Student: The target is Regulator, a Vibrionaceae protein, or possibly one domain of it. Its site mixes oily side chains with charged ones and exposed backbone. How does a binder cover the first without stranding the others away from water?

Target: MTRKITENYIFRRFVCGLSRDETAKLCFKSVRTVTRWDSGQTIPPECRRLMKLYSNREITTHEAWNGWRISKEGLITPNGWCLTPDRILTGHALLEIGAGPDSKNNTLIIKTARLLKDVPHTR

Starting minibinder, 68 residues: SIMAAFHAAARTTNAASSPRDARRRWRRLDRGYSRLIRRLRRAGKLFDLAVAQRKQRNTTELYLYAVN

Predicted complex (target, then binder):
Amino acid sequence: MTRKITENYIFRRFVCGLSRDETAKLCFKSVRTVTRWDSGQTIPPECRRLMKLYSNREITTHEAWNGWRISKEGLITPNGWCLTPDRILTGHALLEIGAGPDSKNNTLIIKTARLLKDVPHTR
Amino acid sequence: SIMAAFHAAARTTNAASSPRDARRRWRRLDRGYSRLIRRLRRAGKLFDLAVAQRKQRNTTELYLYAVN
Repeated sequence: MTRKITENYIFRRFVCGLSRDETAKLCFKSVRTVTRWDSGQTIPPECRRLMKLYSNREITTHEAWNGWRISKEGLITPNGWCLTPDRILTGHALLEIGAGPDSKNNTLIIKTARLLKDVPHTR
Repeated sequence: SIMAAFHAAARTTNAASSPRDARRRWRRLDRGYSRLIRRLRRAGKLFDLAVAQRKQRNTTELYLYAVN
């Protein structure tokens, strides 16, 4: 028999991006309790709110950051890409290195970034 | 949207009568995404490609959850 995919499972795993262990830790509940939520048991309102607040949220109201979100994994661009701390640092380092003798790589990187920024994102 | 695709995949998976039926339904969706991904890759549509890859991974995760 297959397990039913419930709204609670979708909410936890895909909307919030939280594992059962992470959810249990966040809400001060057992993993068994979270498993029961996945099966269809009602998530207490305070737990649901904690899960939603911990998931993707806006970074700031400043216009330059419009559409940017923060998650436990990193910064989420308006286009939906997740920029992990390692990816952000690597990109910065590549730009610093390329400011030296290999300017062709910098130009390609900047052009690529501008193109990605302009491409419409389907959510 | 990605969320609309989640709900569609969840409805299809939940409608399955058996693990075998769930696997057949999943394979159909997965192959469709693979064809779309090949088209998008050839066209150089990087953001649409990333979205399609995400939808494909999510479809697989829903299936694995349902049959385990």

Tutor: Compare each mutant with the current lead, initially that starting design. Every structure and outcome here is a computed prediction, not a laboratory measurement.

Student: The binder's Leu62 rests against target Ile5 and Phe14, and its Asn68 grazes target Arg3. Are phenylalanine in place of Leu62 and glutamate in place of Asn68 tolerated without loss of affinity?

Tutor: No, predicted affinity falls sharply, and no reliable pose emerges. The ring may crowd the site, though either swap could be responsible.

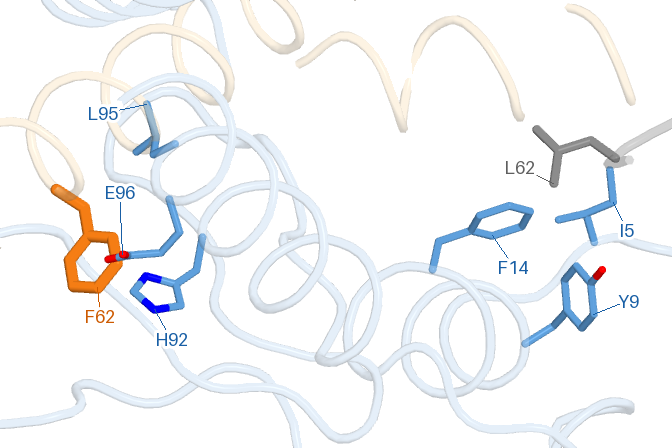
Phenylalanine (orange) in place of Leu62 (gray), with target residues in blue, including Ile5, Tyr9 and Phe14. Dashes in these pictures mark polar contacts in a single prediction; the text follows the consensus of the predictions, so the two can differ.

Student: Binder Glu61 lies against target Phe14 and Arg13, salt-bridging the latter. Binder Tyr65 contacts target Arg3, Ile5 and Tyr9. Would lysine in place of Glu61 and methionine in place of Tyr65 make the binder stickier?

Tutor: No, it is predicted to be far less sticky, with no dependable pose. Lysine could repel Arg13, and methionine lacks tyrosine's broad ring.

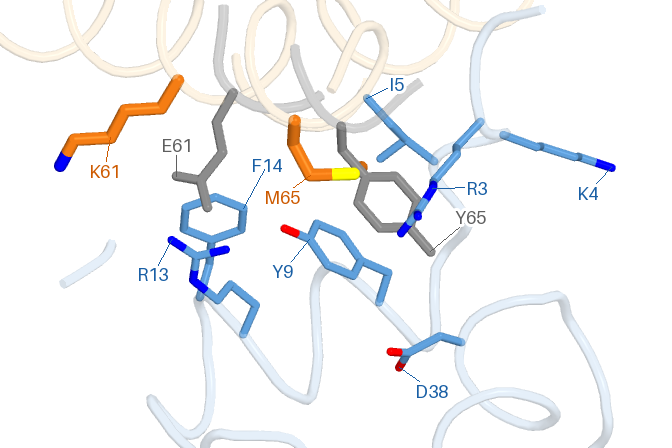
Methionine in place of Tyr65 and lysine in place of Glu61, with target Arg3, Tyr9 and Arg13.

Student: Binder Ser1 brushes target Thr122 and Arg123, while Ala66 shares a backbone hydrogen bond with target Arg3. Do glutamate in place of Ser1 and aspartate in place of Ala66 reduce binding?

Tutor: Yes, modelled binding drops greatly, leaving the pose uncertain. A carboxylate may fit poorly where two backbones meet.

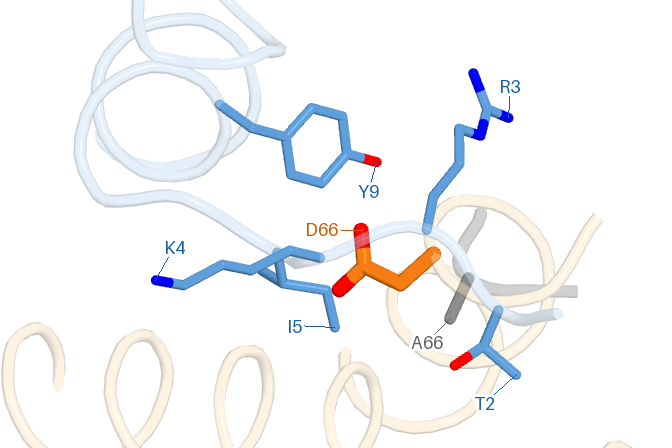
Aspartate in place of Ala66, with target Arg3 and Ile5.

Student: Binder Leu46 touches target Leu116. Which way would binding move with valine in place of Leu46, plus phenylalanine in place of Leu62 beside target Ile5 and Phe14?

Tutor: Steeply downward in the prediction, without a trustworthy pose. Phenylalanine is again a suspect, although valine's shorter reach could contribute.

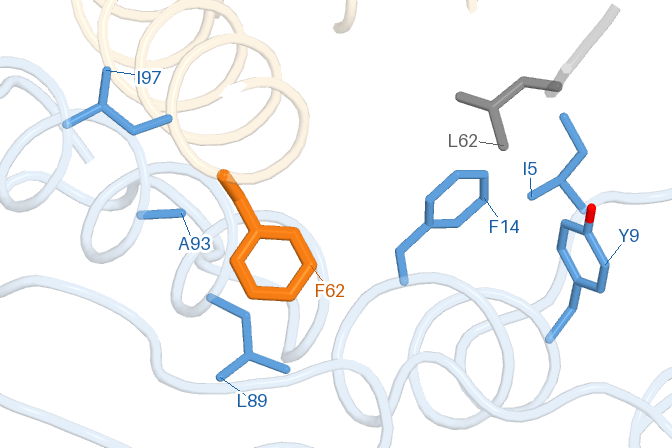
Phenylalanine in place of Leu62, with target Ile5, Tyr9 and Phe14.

Student: Binder Phe6 meets target Phe14, and Ala50 has no regular partner. Does the mutant with valine in place of Phe6 and serine in place of Ala50 lose affinity?

Tutor: Yes, much of the predicted affinity goes, along with any clear pose. Valine may be too short, and serine may weaken the binder's third helix.

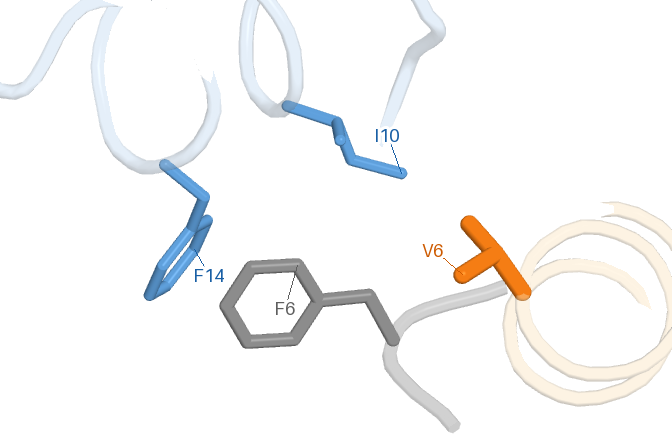
Valine in place of Phe6, with target Ile10 and Phe14.

Student: Binder Ser1 and Val51 both skim target Thr122. Do methionine in place of Ser1 and leucine in place of Val51 make the association less stable?

Tutor: No, computed stability is about the same, so the current lead stays. Neither new residue holds a contact, suggesting peripheral positions. Binder Glu61 also stops packing against target Arg13.

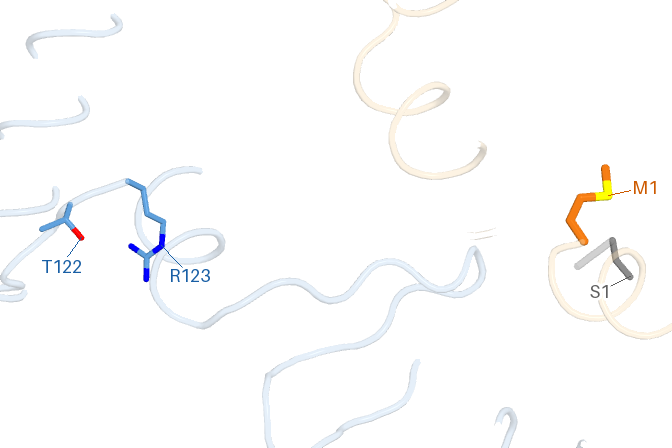
Methionine in place of Ser1, with target Thr122 and Arg123.

Student: Is methionine in place of Leu46, by target Leu116, tolerated alongside phenylalanine in place of Leu62, by target Ile5 and Phe14?

Tutor: No, expected affinity plunges and the pose is unresolved. Phenylalanine here fares badly with three different companions, which suggests crowding, though it never appears alone.

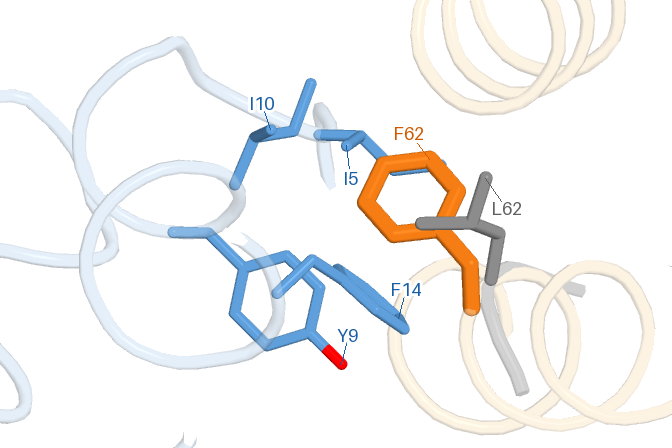
Phenylalanine in place of Leu62, with target Ile5, Ile10 and Phe14.

Student: Binder Ala16 and Val67 lightly touch target Thr2. Are glutamate in place of Ala16 and leucine in place of Val67 likely to make it stickier?

Tutor: No, it is modelled as less sticky, with no convincing placement. Such faint contacts do not explain the loss.

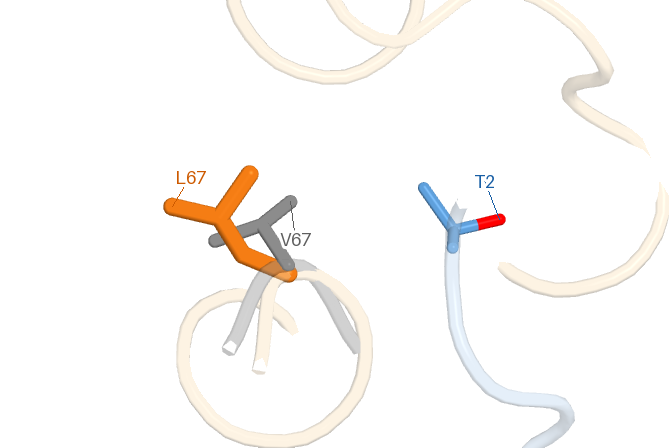
Leucine in place of Val67, with target Thr2.

Student: Take valine in place of Tyr65, which covers target Arg3, Ile5 and Tyr9, and asparagine in place of Val67, near target Thr2. Do they reduce binding?

Tutor: Yes, predicted binding is far weaker, with no reliable pose. Both mutants lacking Tyr65 suffer, consistent with a need for its ring, but each carries another swap.

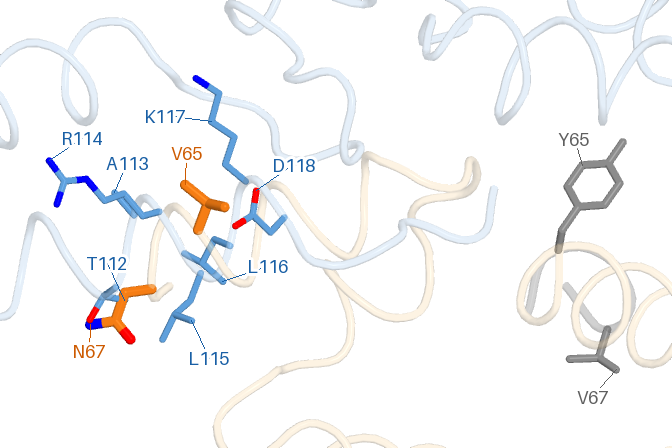
Valine in place of Tyr65 and asparagine in place of Val67, with target Thr112 through Asp118.

Student: Where would binding move with glutamate in place of Ala50, which lacks a partner, and lysine in place of Val67, at the edge of target Thr2?

Tutor: It stays roughly put in the prediction, and neither swap is kept. Glu50 remains unengaged, while Lys67 makes a backbone hydrogen bond to target Thr2. The pose shifts: binder His7 hydrogen-bonds to target Glu7, binder Ala22 and Tyr63 meet target Met1, and binder Pro19 leaves Thr2. New contacts need not bring a net gain.

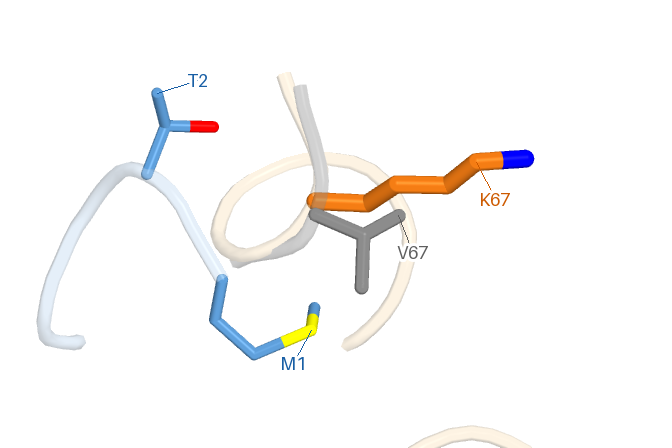
Lysine in place of Val67, with target Met1 and Thr2.

Student: Binder Pro19 sits against target Thr2, and Phe47 against target Trp81, Leu116 and Val119. Does the mutant with lysine in place of Pro19 and histidine in place of Phe47 lose affinity?

Tutor: No, it gains predicted affinity and becomes the current lead, carrying both swaps forward. Lys19 only brushes target Met1 and Thr2, and His47 target Pro120 and Thr122. These lighter contacts leave the gain unexplained.

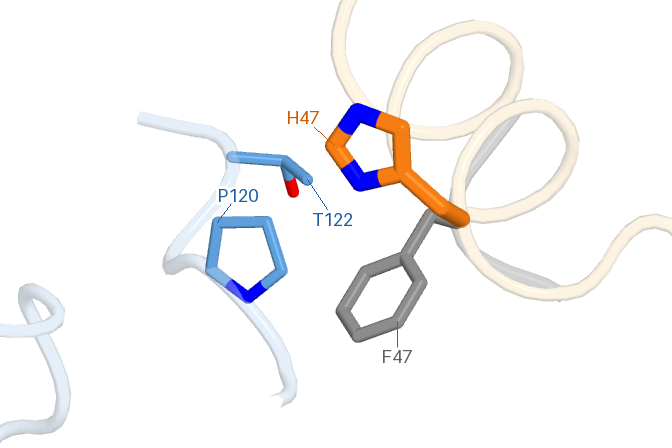
Histidine in place of Phe47, with target Pro120 and Thr122.

Student: Do asparagine in place of Ala22, which grazes target Thr2, and glutamate in place of that lightly engaged His47 destabilize the association?

Tutor: Yes, it is computed to be far less stable, with no settled pose. The contacts offer little explanation, though asparagine might unsettle the binder's second helix.

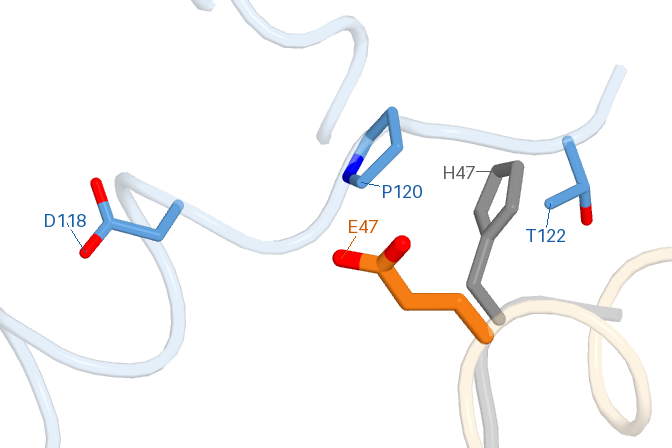
Glutamate in place of His47, with target Asp118, Pro120 and Thr122.

Student: Is isoleucine in place of Ala22, again by target Thr2, tolerated with glutamate in place of the unpartnered Ala50?

Tutor: No, predicted affinity declines, even though Ile22 now presses against Thr2. Glu50 finds no partner. Both replacements for Ala22 favor helices less than alanine does, a possible common cause.

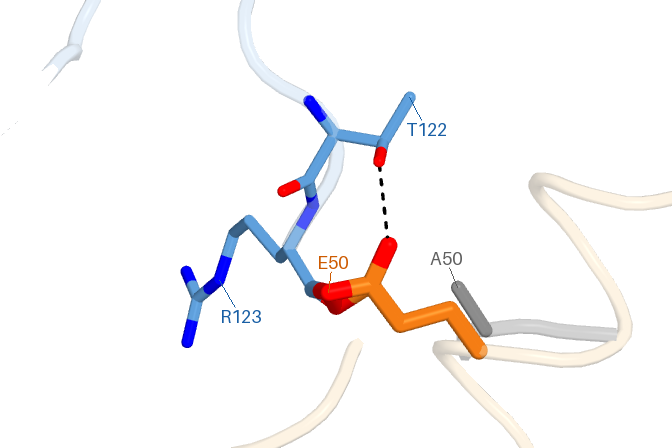
Glutamate in place of Ala50, with target Thr122 and Arg123.

Student: Binder Phe6 contacts target Phe14, while Arg54 hydrogen-bonds to the backbone of target Thr122 and leans on target Arg123. Would isoleucine in place of Phe6 and glutamate in place of Arg54 make it stickier?

Tutor: Yes, it is predicted to be far stickier, and both swaps enter the current lead. Ile6 spans target Ile10 and Phe14, binder His7 regains its starting contact with Ile10, and Glu54 has no lasting partner. Isoleucine may fit this oily patch better than a flat ring or shorter valine, but the credit cannot be divided between the swaps.

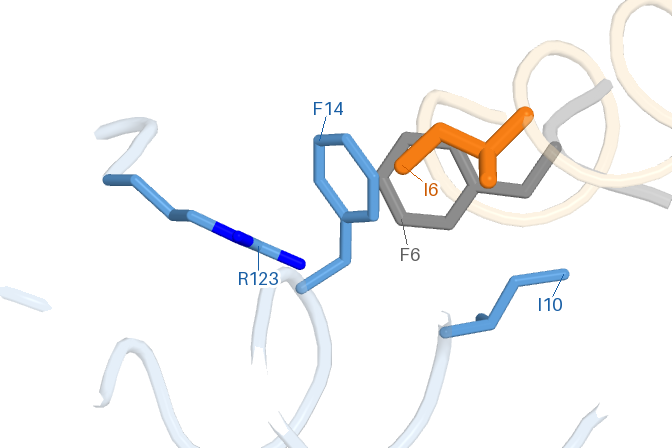
Isoleucine in place of Phe6, with target Ile10, Phe14 and Arg123.

Student: Binder His47 now lacks a steady contact, and Asn58 lies against target Phe14. Do phenylalanine in place of His47 and aspartate in place of Asn58 reduce binding?

Tutor: No, modelled binding holds about level, and the current lead stands. Phe47 reaches target Trp81 and Val119, and Asp58 still touches Phe14. Target Arg123 gains salt bridges with binder Asp58 and Glu54, plus packing from binder Ile2. Perhaps these contacts only repay the cost of displacing water.

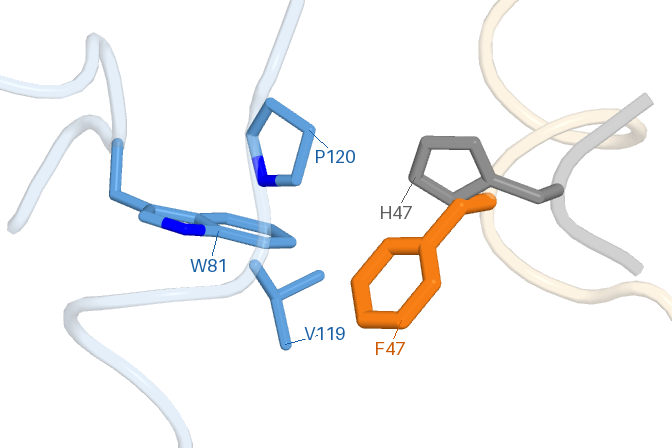
Phenylalanine in place of His47, with target Trp81, Val119 and Pro120.

Student: Binder Glu61 pairs with target Arg13, and Ala66 with the backbone of target Arg3. In what direction would glycine in place of Glu61 and serine in place of Ala66 move binding?

Tutor: Far downward, by prediction, with no credible pose. Glycine cannot form the salt bridge and may loosen the helix; serine's share is unknown.

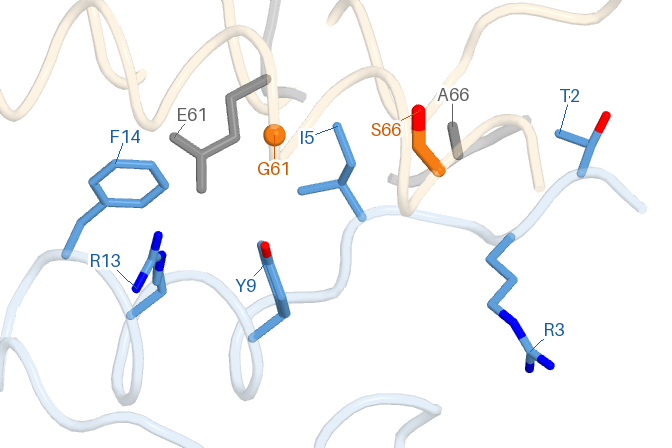
Serine in place of Ala66 and glycine in place of Glu61, with target Arg3, Arg13 and Phe14.

Student: Does the binder lose affinity with leucine in place of Ile6, which spans target Ile10 and Phe14, and phenylalanine in place of the unengaged His47?

Tutor: No, expected affinity is roughly preserved, though neither swap is kept. Leu6 touches only Phe14, and Phe47 holds no contact. An aliphatic side chain of this size may suffice at position 6.

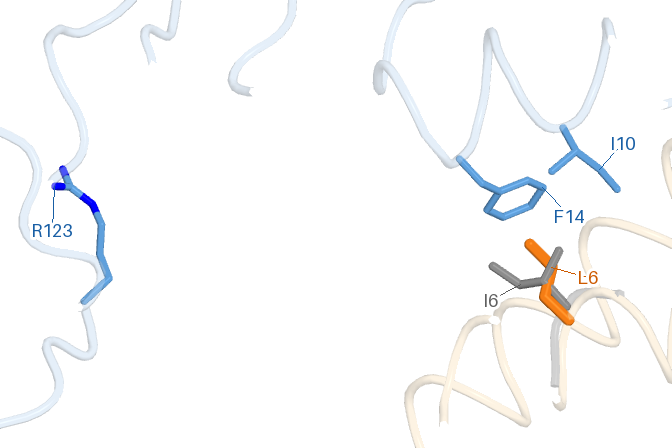
Leucine in place of Ile6, with target Ile10 and Phe14.

Student: Binder Leu62 covers target Ile5 and Phe14, and Ala66 bonds to target Arg3. Do serine in place of Leu62 and tryptophan in place of Ala66 make the association less stable?

Tutor: Yes, predicted stability falls drastically, and the pose is undetermined. Serine probably gives up oily packing, while tryptophan may force the backbones apart.

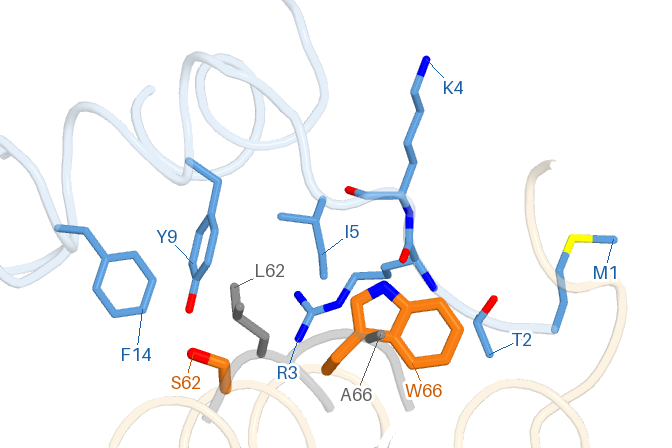
Tryptophan in place of Ala66 and serine in place of Leu62, with target Arg3, Ile5 and Phe14.

Student: Binder Asn14 nestles against target Lys4 and Ile5, hydrogen-bonding to the latter's backbone, and Asn68 skims target Arg3. Are serine in place of Asn14 and aspartate in place of Asn68 tolerated?

Tutor: No, computed affinity drops. Ser14 scarcely reaches Ile5, and binder Tyr65 loses its backbone hydrogen bond to Arg3. Asp68 gains a salt bridge with Arg3, apparently too little to compensate.

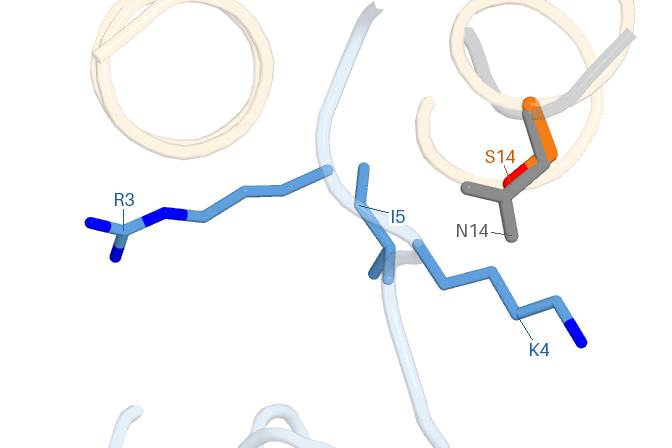
Serine in place of Asn14, with target Arg3, Lys4 and Ile5.

Student: Which design ranks best overall?

Tutor: The one with isoleucine in place of Phe6, lysine in place of Pro19, histidine in place of Phe47 and glutamate in place of Arg54. Its predicted binding is far better than the start's, and its interface is confidently modelled.

Sequence: SIMAAIHAAARTTNAASSKRDARRRWRRLDRGYSRLIRRLRRAGKLHDLAVAQEKQRNTTELYLYAVN

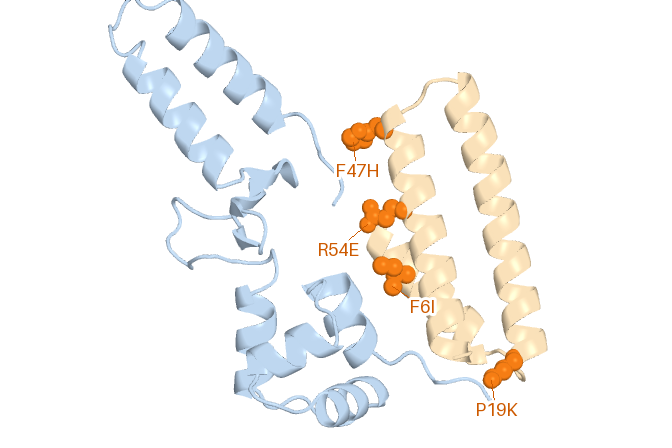
The final complex, with the target pale blue, the binder pale orange and side chains that differ from the start as orange spheres.

Student: So what does this target want from a binder?

Tutor: The predictions favor snug coverage of target Ile5, Ile10 and Phe14. On the binder, that means isoleucine or leucine at 6 and leucine at 62, supported by His7, Ala10, Thr13, and asparagine or aspartate at 58. Around that patch, they favor Asn14 bonding to the backbone of target Ile5, Glu61 pairing with target Arg13, and aromatic Tyr65 and small Ala66 holding target Arg3 through their backbones.

Since the swaps come in pairs, single-position lessons remain inferences. Still, the predictions disfavor mutants with phenylalanine or serine at 62, valine at 6, larger residues at 22 or 66, or replacements for Asn14, Glu61 or Tyr65. Extra contacts with target Trp81, Val119 and Arg123 bring no evident predicted benefit.